Q: How does a nanobody grip a surface where exposed hydrophobic side chains lie among acidic and basic ones? That is the problem posed by this site on a bacterial MIP18 family-like domain-containing protein.

The target sequence is MPPARPKKEEIEMTTTLITKEQIMDALKPIQDPELSIGIVDLGLIYDAKFDESTKKIIVEMTLTSPGCPVGPQLMAAVHTKAAGIPGVSDAEVKLVWTPKWDPKIMASEEAKDQLGIF

The starting nanobody is QVQLVESGGGSVQAGGSLRLSCVASGDISIIRVMGWFRQAPGKEREGVAALKVSSGYTYYADSVKGRFTVSLDNAKNTVYLQMNSLKPEDTALYYCAAGRYRLVRELRPDNYAYWGQGTQVTVSA

Structure prediction before any mutation:
Amino acid sequence: MPPARPKKEEIEMTTTLITKEQIMDALKPIQDPELSIGIVDLGLIYDAKFDESTKKIIVEMTLTSPGCPVGPQLMAAVHTKAAGIPGVSDAEVKLVWTPKWDPKIMASEEAKDQLGIF
Amino acid sequence: QVQLVESGGGSVQAGGSLRLSCVASGDISIIRVMGWFRQAPGKEREGVAALKVSSGYTYYADSVKGRFTVSLDNAKNTVYLQMNSLKPEDTALYYCAAGRYRLVRELRPDNYAYWGQGTQVTVSA
Repeated sequence: MPPARPKKEEIEMTTTLITKEQIMDALKPIQDPELSIGIVDLGLIYDAKFDESTKKIIVEMTLTSPGCPVGPQLMAAVHTKAAGIPGVSDAEVKLVWTPKWDPKIMASEEAKDQLGIF
Repeated sequence: QVQLVESGGGSVQAGGSLRLSCVASGDISIIRVMGWFRQAPGKEREGVAALKVSSGYTYYADSVKGRFTVSLDNAKNTVYLQMNSLKPEDTALYYCAAGRYRLVRELRPDNYAYWGQGTQVTVSA
């Protein structure tokens, strides 16, 4: 997949093996157990990237609130899915709070419908 | 598979205006975000403007706020970049990009999976 990208792309003799979209696809099935809504659809994943030199995935994610009781469970699920992608050596899941999670902006239309916000 | 085709580039004097167009085709129902990026010779590609497709929220680089406007015509599957008050430093190859996932930091190129071939904008003093 050598698209016309202006940045990292003009020099590479090999392609990136794991794309951001592949990582997001792998995380898509993970649901918040209290809401039964996918964490990707909720907008809880802020960034996902693959470091070609270490073969490690780094995921930045947030929670619906600082007191979310399922936070550790969600972070472990994200780690397991990311680390399980073929070719990945390990994953690191970073909990971030900035920007503050705002479902009106960050959630998919399907998730907003389930949450009852418009 | 999504294809993006830019048009509307050209040469213009400083202070002038141009409107870039990007027509999306193929499996466009999967697109969640569209963006405009630019790269000048010897510089890194930078985000210019982005738009979340269903909500219409827009994002702009500080260097273009108040001068550039991104918009979407859903009936034509076309995103536009209206560029006013152009400056020589706006000279660059402008790319249209699309992504399947709505991530934070909408002006980062690595959030976008689909790219056009680019259209040249040249602003003379």

A: It has to cover the greasy patches while giving nearby charges suitable partners. Here CDR3 does most of that, meeting the target helix around Met24 and the strand at Tyr46, while CDR2 reaches target Ile105. All structures and binding changes here are computed predictions, unconfirmed by measurement. Numbering runs sequentially along each chain and follows no antibody scheme.

Q: What does Y101R/Y114V, in CDR3, do?

A: It is predicted to be very harmful. Binder Tyr101 lies against target Glu21, Met24, Asp25 and Val40 and hydrogen-bonds to Asp25, while binder Tyr114 only grazes Glu21. The variant has no reliable bound arrangement, and this step cannot separate the two mutations.

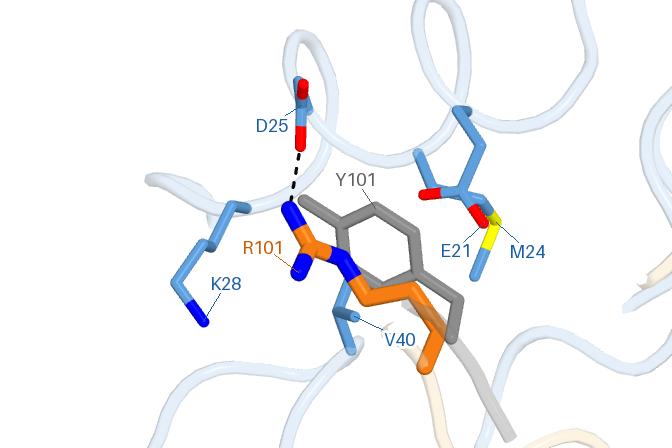
Y101R is shown with the old side chain gray, the new one orange, and target Glu21, Met24, Asp25, Lys28 and Val40 blue. Here and below, any dashes link polar atoms that lie close in one sampled model; a bond that most other predictions lack is treated as absent in the text.

Q: And Y101L/L103V?

A: This too is predicted to be very harmful. Binder Leu103 originally rests on target Lys20, Met24 and Ile45. Both replacements are hydrophobic but smaller, so they may cover the helix poorly, though the model cannot place this variant with confidence.

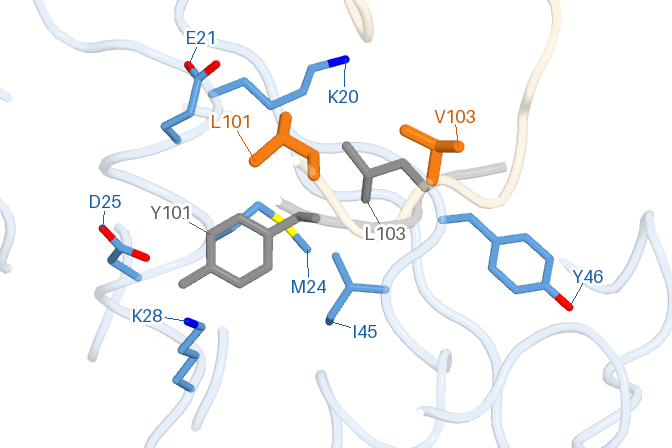
Y101L/L103V is shown near target Lys20, Met24, Asp25 and Ile45.

Q: What about Y101Q alone?

A: The prediction is strongly harmful, with no dependable complex. Glutamine can form hydrogen bonds, but it presumably cannot replace the broad ring lying over target Met24 and Val40.

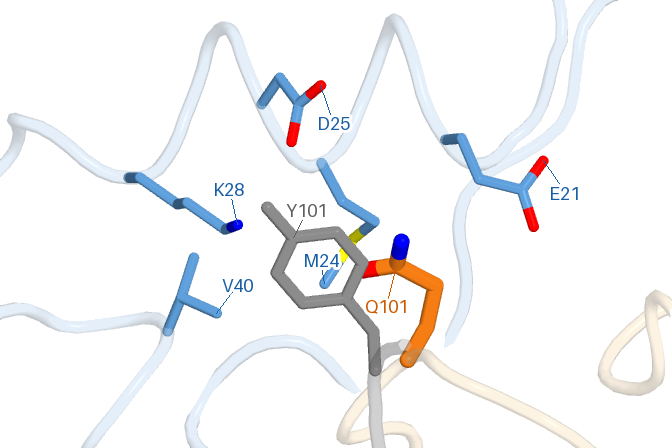
Y101Q is shown beside target Glu21, Met24, Asp25 and Val40.

Q: How does M34F/V104I fare?

A: It is predicted to be harmless but no improvement, so the starting design stays. Binder position 34, in CDR1, makes no lasting target contact either way. In CDR3, Ile104 keeps valine's contacts with target Tyr46 and Pro99 and also reaches Met106, without evident benefit.

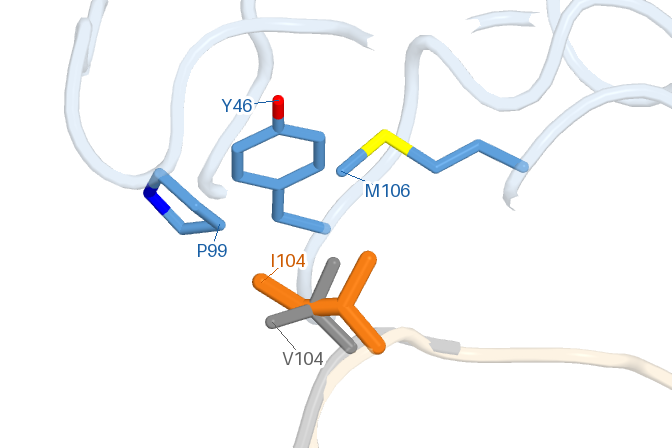
V104I is shown with target Tyr46, Pro99 and Met106.

Q: What happens with I28V/R105G?

A: This step is predicted to be helpful and gives the best design so far. Binder position 28, in CDR1, has no persistent target contact before or after. In CDR3, Arg105 gives up a salt bridge to target Glu60, and glycine adds no contact. These contacts do not explain the gain. Glycine might let the loop settle differently, but either mutation could be responsible.

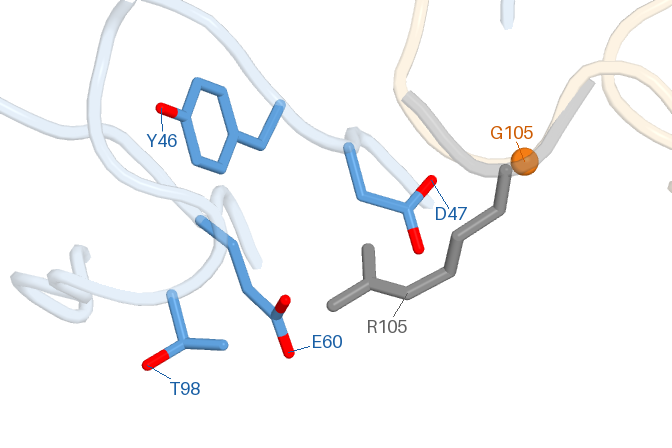
R105G is shown near target Tyr46, Asp47, Glu60 and Thr98.

Q: Building on that, what does V104G/R108H do?

A: It is predicted to be very harmful. In the best design so far, binder Val104 sits against target Tyr46 and Pro99, and its backbone hydrogen-bonds to that of Tyr46. Binder Arg108 pairs with target Asp47, despite the nearby positive charges of Lys20 and Lys49. The variant cannot be placed reliably, perhaps because it sheds both a hydrophobic side chain and a dependable charge.

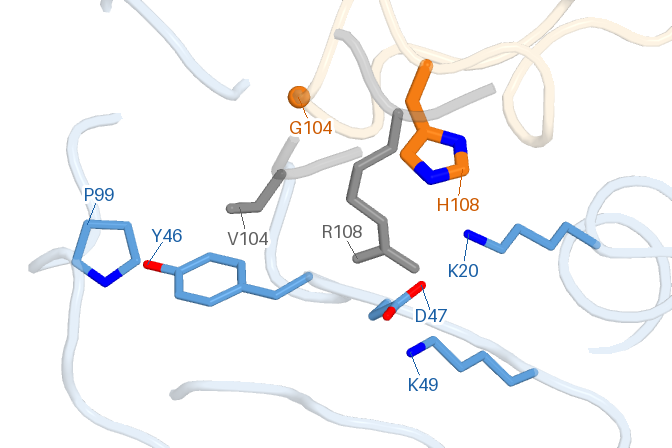
V104G/R108H is shown with target Lys20, Tyr46, Asp47, Lys49 and Pro99.

Q: And V53T, in CDR2?

A: That is predicted to be harmless, with no gain, and is not kept. Neither valine nor the similarly shaped, more polar threonine steadily touches the target.

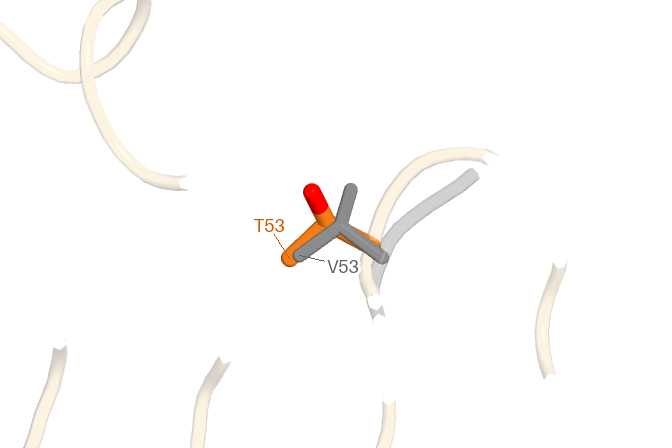
V53T is shown with no target residue close enough to draw.

Q: What about its neighbor, K52I?

A: It is predicted to be helpful and is carried forward. Binder Lys52 hydrogen-bonds to the backbone of target Ile105, whereas isoleucine merely brushes that residue. The nanobody shifts, bringing its Arg102 against target Met106 and its Leu103 against target Tyr46. Binder Ser54 loses a hydrogen bond to target Glu109, but binder Asp110 moves clear of the like-charged target Asp47. The benefit may come from this reseating, or from no longer holding a charge partly away from water.

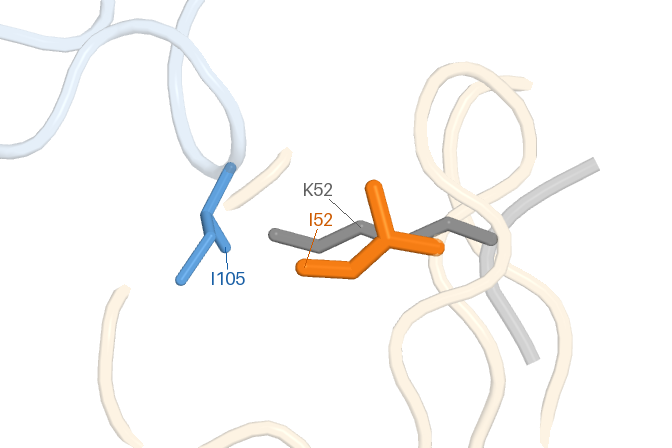
K52I is shown beside target Ile105.

Q: How does E106W/A113K, in CDR3, turn out?

A: The pair is predicted to be harmful. Binder Glu106 has no stable target contact, and tryptophan only skims target Ile105. Binder Lys113 touches target Glu21, as alanine does. Elsewhere, binder Arg102 trades packing against target Met106 for a hydrogen bond to its backbone, and target Lys28 gains contact with binder Tyr101 but lies near binder Arg100. That repulsion may contribute.

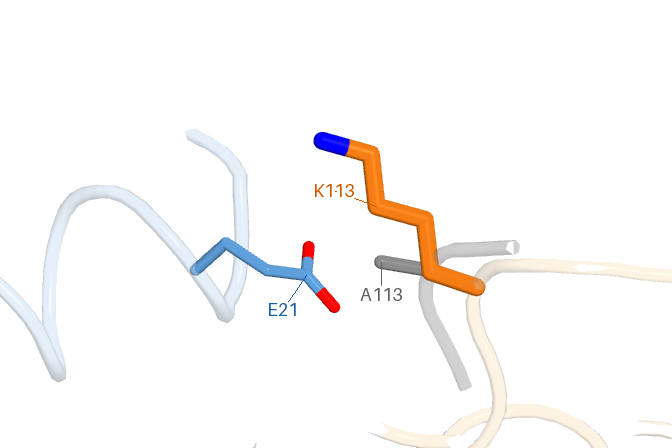
A113K is shown beside target Glu21.

Q: And with a different partner, as I30T/A113K?

A: This is predicted to be harmless, though not enough to displace the best design so far. Binder position 30, in CDR1, stays without a steady contact, Lys113 again meets target Glu21, and Tyr101 adds packing against target Asp25. This points toward E106W as the trouble in the previous step, without isolating it.

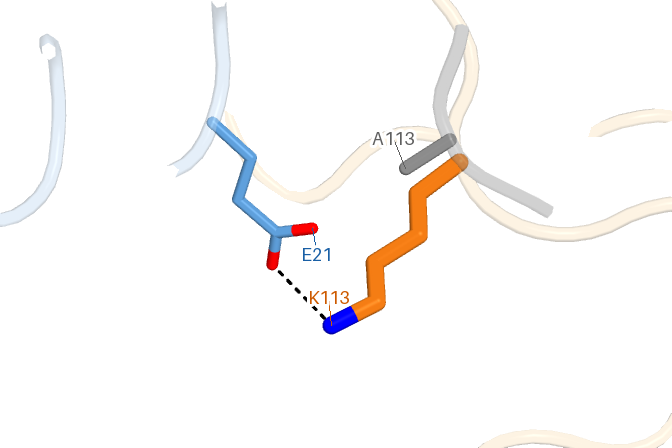
A113K is shown with target Glu21.

Q: What does R102L/G105P do?

A: It is predicted to be helpful, and both mutations are kept. Binder Arg102 hydrogen-bonds to the backbone of target Gly43 and leans on Met106, whereas leucine lightly touches target Ile45, Ile105 and Met106. Binder Pro105, like glycine, makes no lasting contact.

Elsewhere, binder Arg32 gains a hydrogen bond to the target's Met106 backbone, Ser54 regains its bond to target Glu109, and Tyr101 reaches target Lys28, while Leu103 leaves target Tyr46. Leucine may suit its hydrophobic surroundings and proline may stiffen the loop, but neither can be credited alone.

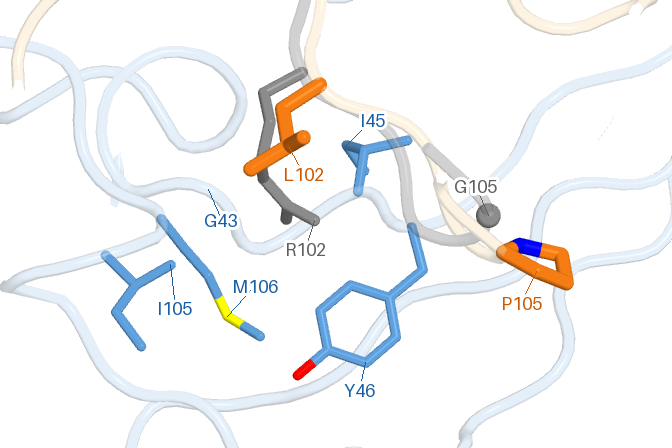
R102L/G105P is shown with target Gly43, Ile45, Tyr46, Ile105 and Met106.

Q: What about I52R?

A: The predicted effect is very harmful. Arginine lies against target Ile105 and hydrogen-bonds to its backbone, but other contacts go: binder Arg32's bond to target Met106, binder Arg100's backbone bond to target Glu21, and binder Tyr101's contact with target Lys28. Lysine and arginine both make the local bond and both fare worse than isoleucine, suggesting that a long, positive side chain here compromises the wider fit.

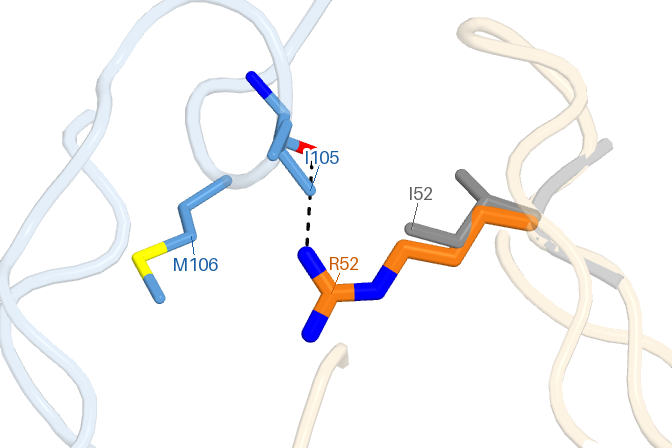
I52R is shown with target Ile105 and Met106.

Q: How does Y101N fare?

A: It is predicted to be very harmful. Of tyrosine's target partners, asparagine keeps only Met24. Binder Arg100 also loses its backbone bond and salt bridge to target Glu21, and binder Ser54 its bond to target Glu109. A new contact between binder Arg32 and target Ser108 does not compensate. Asparagine seems too small to span this helix face.

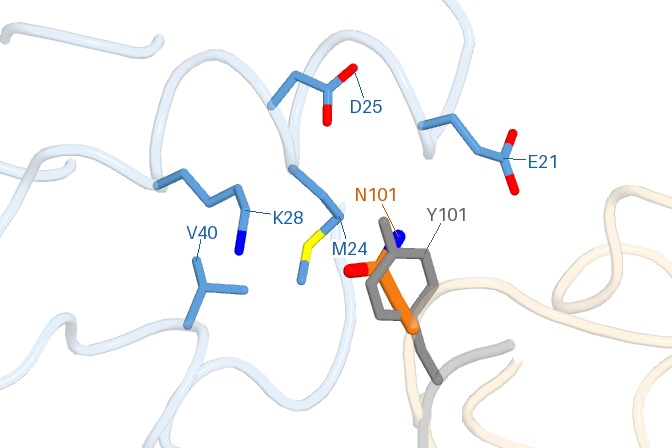
Y101N is shown with target Glu21, Met24, Asp25, Lys28 and Val40.

Q: And Y101K?

A: Lysine is also predicted to be very harmful, leaving no trustworthy complex. It could in principle pair with target Glu21 or Asp25, but charge apparently cannot substitute for tyrosine's packing and hydrogen bond.

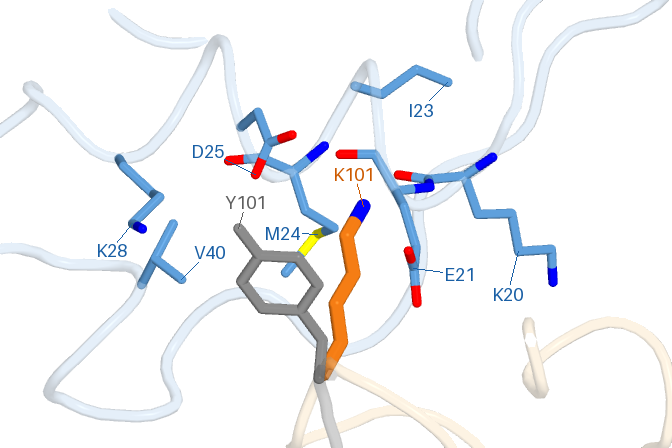
Y101K is laid onto the earlier design's pose, near target Glu21, Met24, Asp25 and Val40.

Q: What happens with Y101K/A113R?

A: Again the prediction is strongly harmful. Binder Ala113 sits against target Glu21, so arginine offers that acidic patch another positive charge, yet no convincing bound arrangement emerges. Y101K already does great damage alone, so the effect of A113R is unclear.

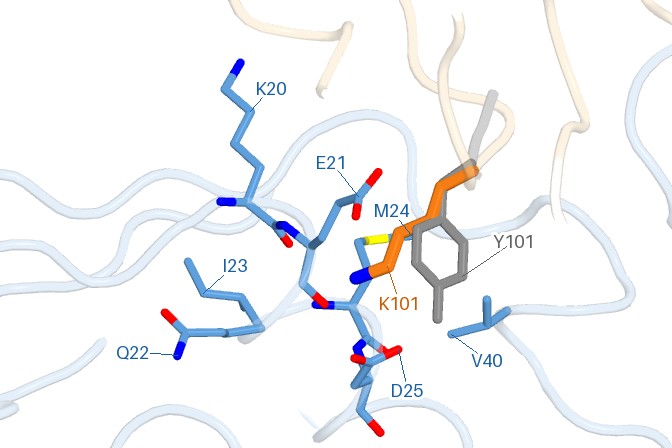
Y101K is overlaid on the earlier design's pose, near target Lys20, Glu21, Met24 and Asp25.

Q: What about Y101L by itself?

A: It is predicted to be very harmful even with binder Leu103 intact, and its placement is uncertain. Leucine lacks both the flat ring and the hydroxyl that can bond to target Asp25, so hydrophobicity alone appears insufficient.

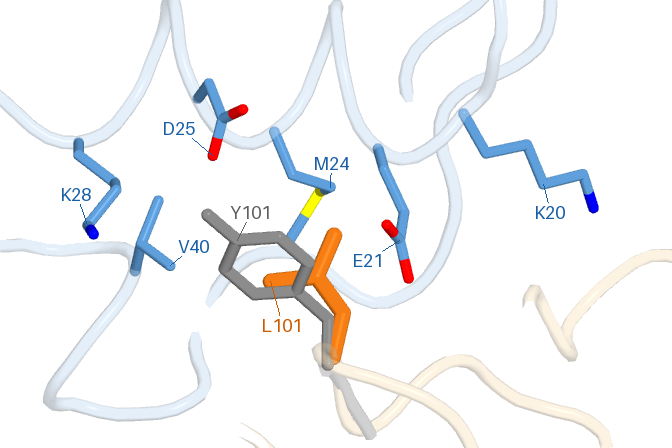
Y101L is laid onto the earlier design's pose, near target Glu21, Met24, Asp25, Lys28 and Val40.

Q: Which design comes out best overall?

A: The one carrying I28V/K52I/R102L/R105P relative to the start. It is predicted to bind far better, with a confidently modelled interface.

Its sequence is QVQLVESGGGSVQAGGSLRLSCVASGDVSIIRVMGWFRQAPGKEREGVAALIVSSGYTYYADSVKGRFTVSLDNAKNTVYLQMNSLKPEDTALYYCAAGRYLLVPELRPDNYAYWGQGTQVTVSA

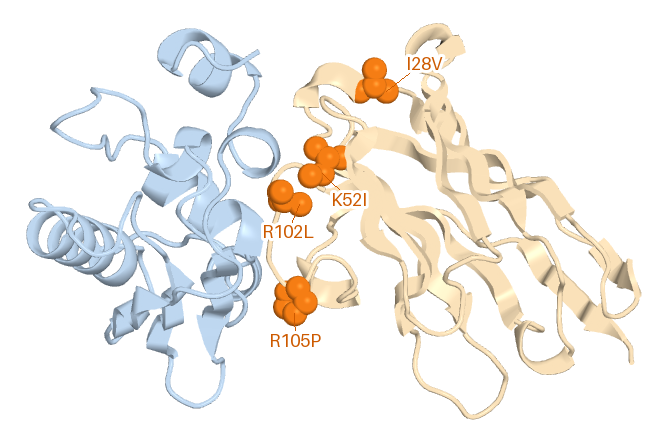
The final complex is shown with the target pale blue, the binder pale orange and the side chains that differ from the start as orange spheres.

Q: So what does this target want from a binder?

A: Above all, the predictions favor tyrosine at binder position 101, covering the helix around target Met24 and hydrogen-bonding to Asp25. Beside it, the favored design keeps hydrophobic Leu103 against target Lys20 and Met24, and Val104 against target Tyr46 and Pro99, where isoleucine also seems tolerated.

Matched charges surround this core: binder Arg100 with target Glu21 and Asp25, binder Arg108 with target Asp47, and binder Asp110 with target Lys20. Binder Arg32, Ser54 and Tyr57 hold target Met106, Glu109 and Ile105, respectively. The predictions also favor isoleucine at binder position 52, and Leu102 together with Pro105.

They argue against replacing Tyr101 with an aliphatic, amide or basic side chain, stripping Val104 and Arg108 together, or placing a long positive side chain at position 52, where a local hydrogen bond appears to matter less than the fit of the whole interface.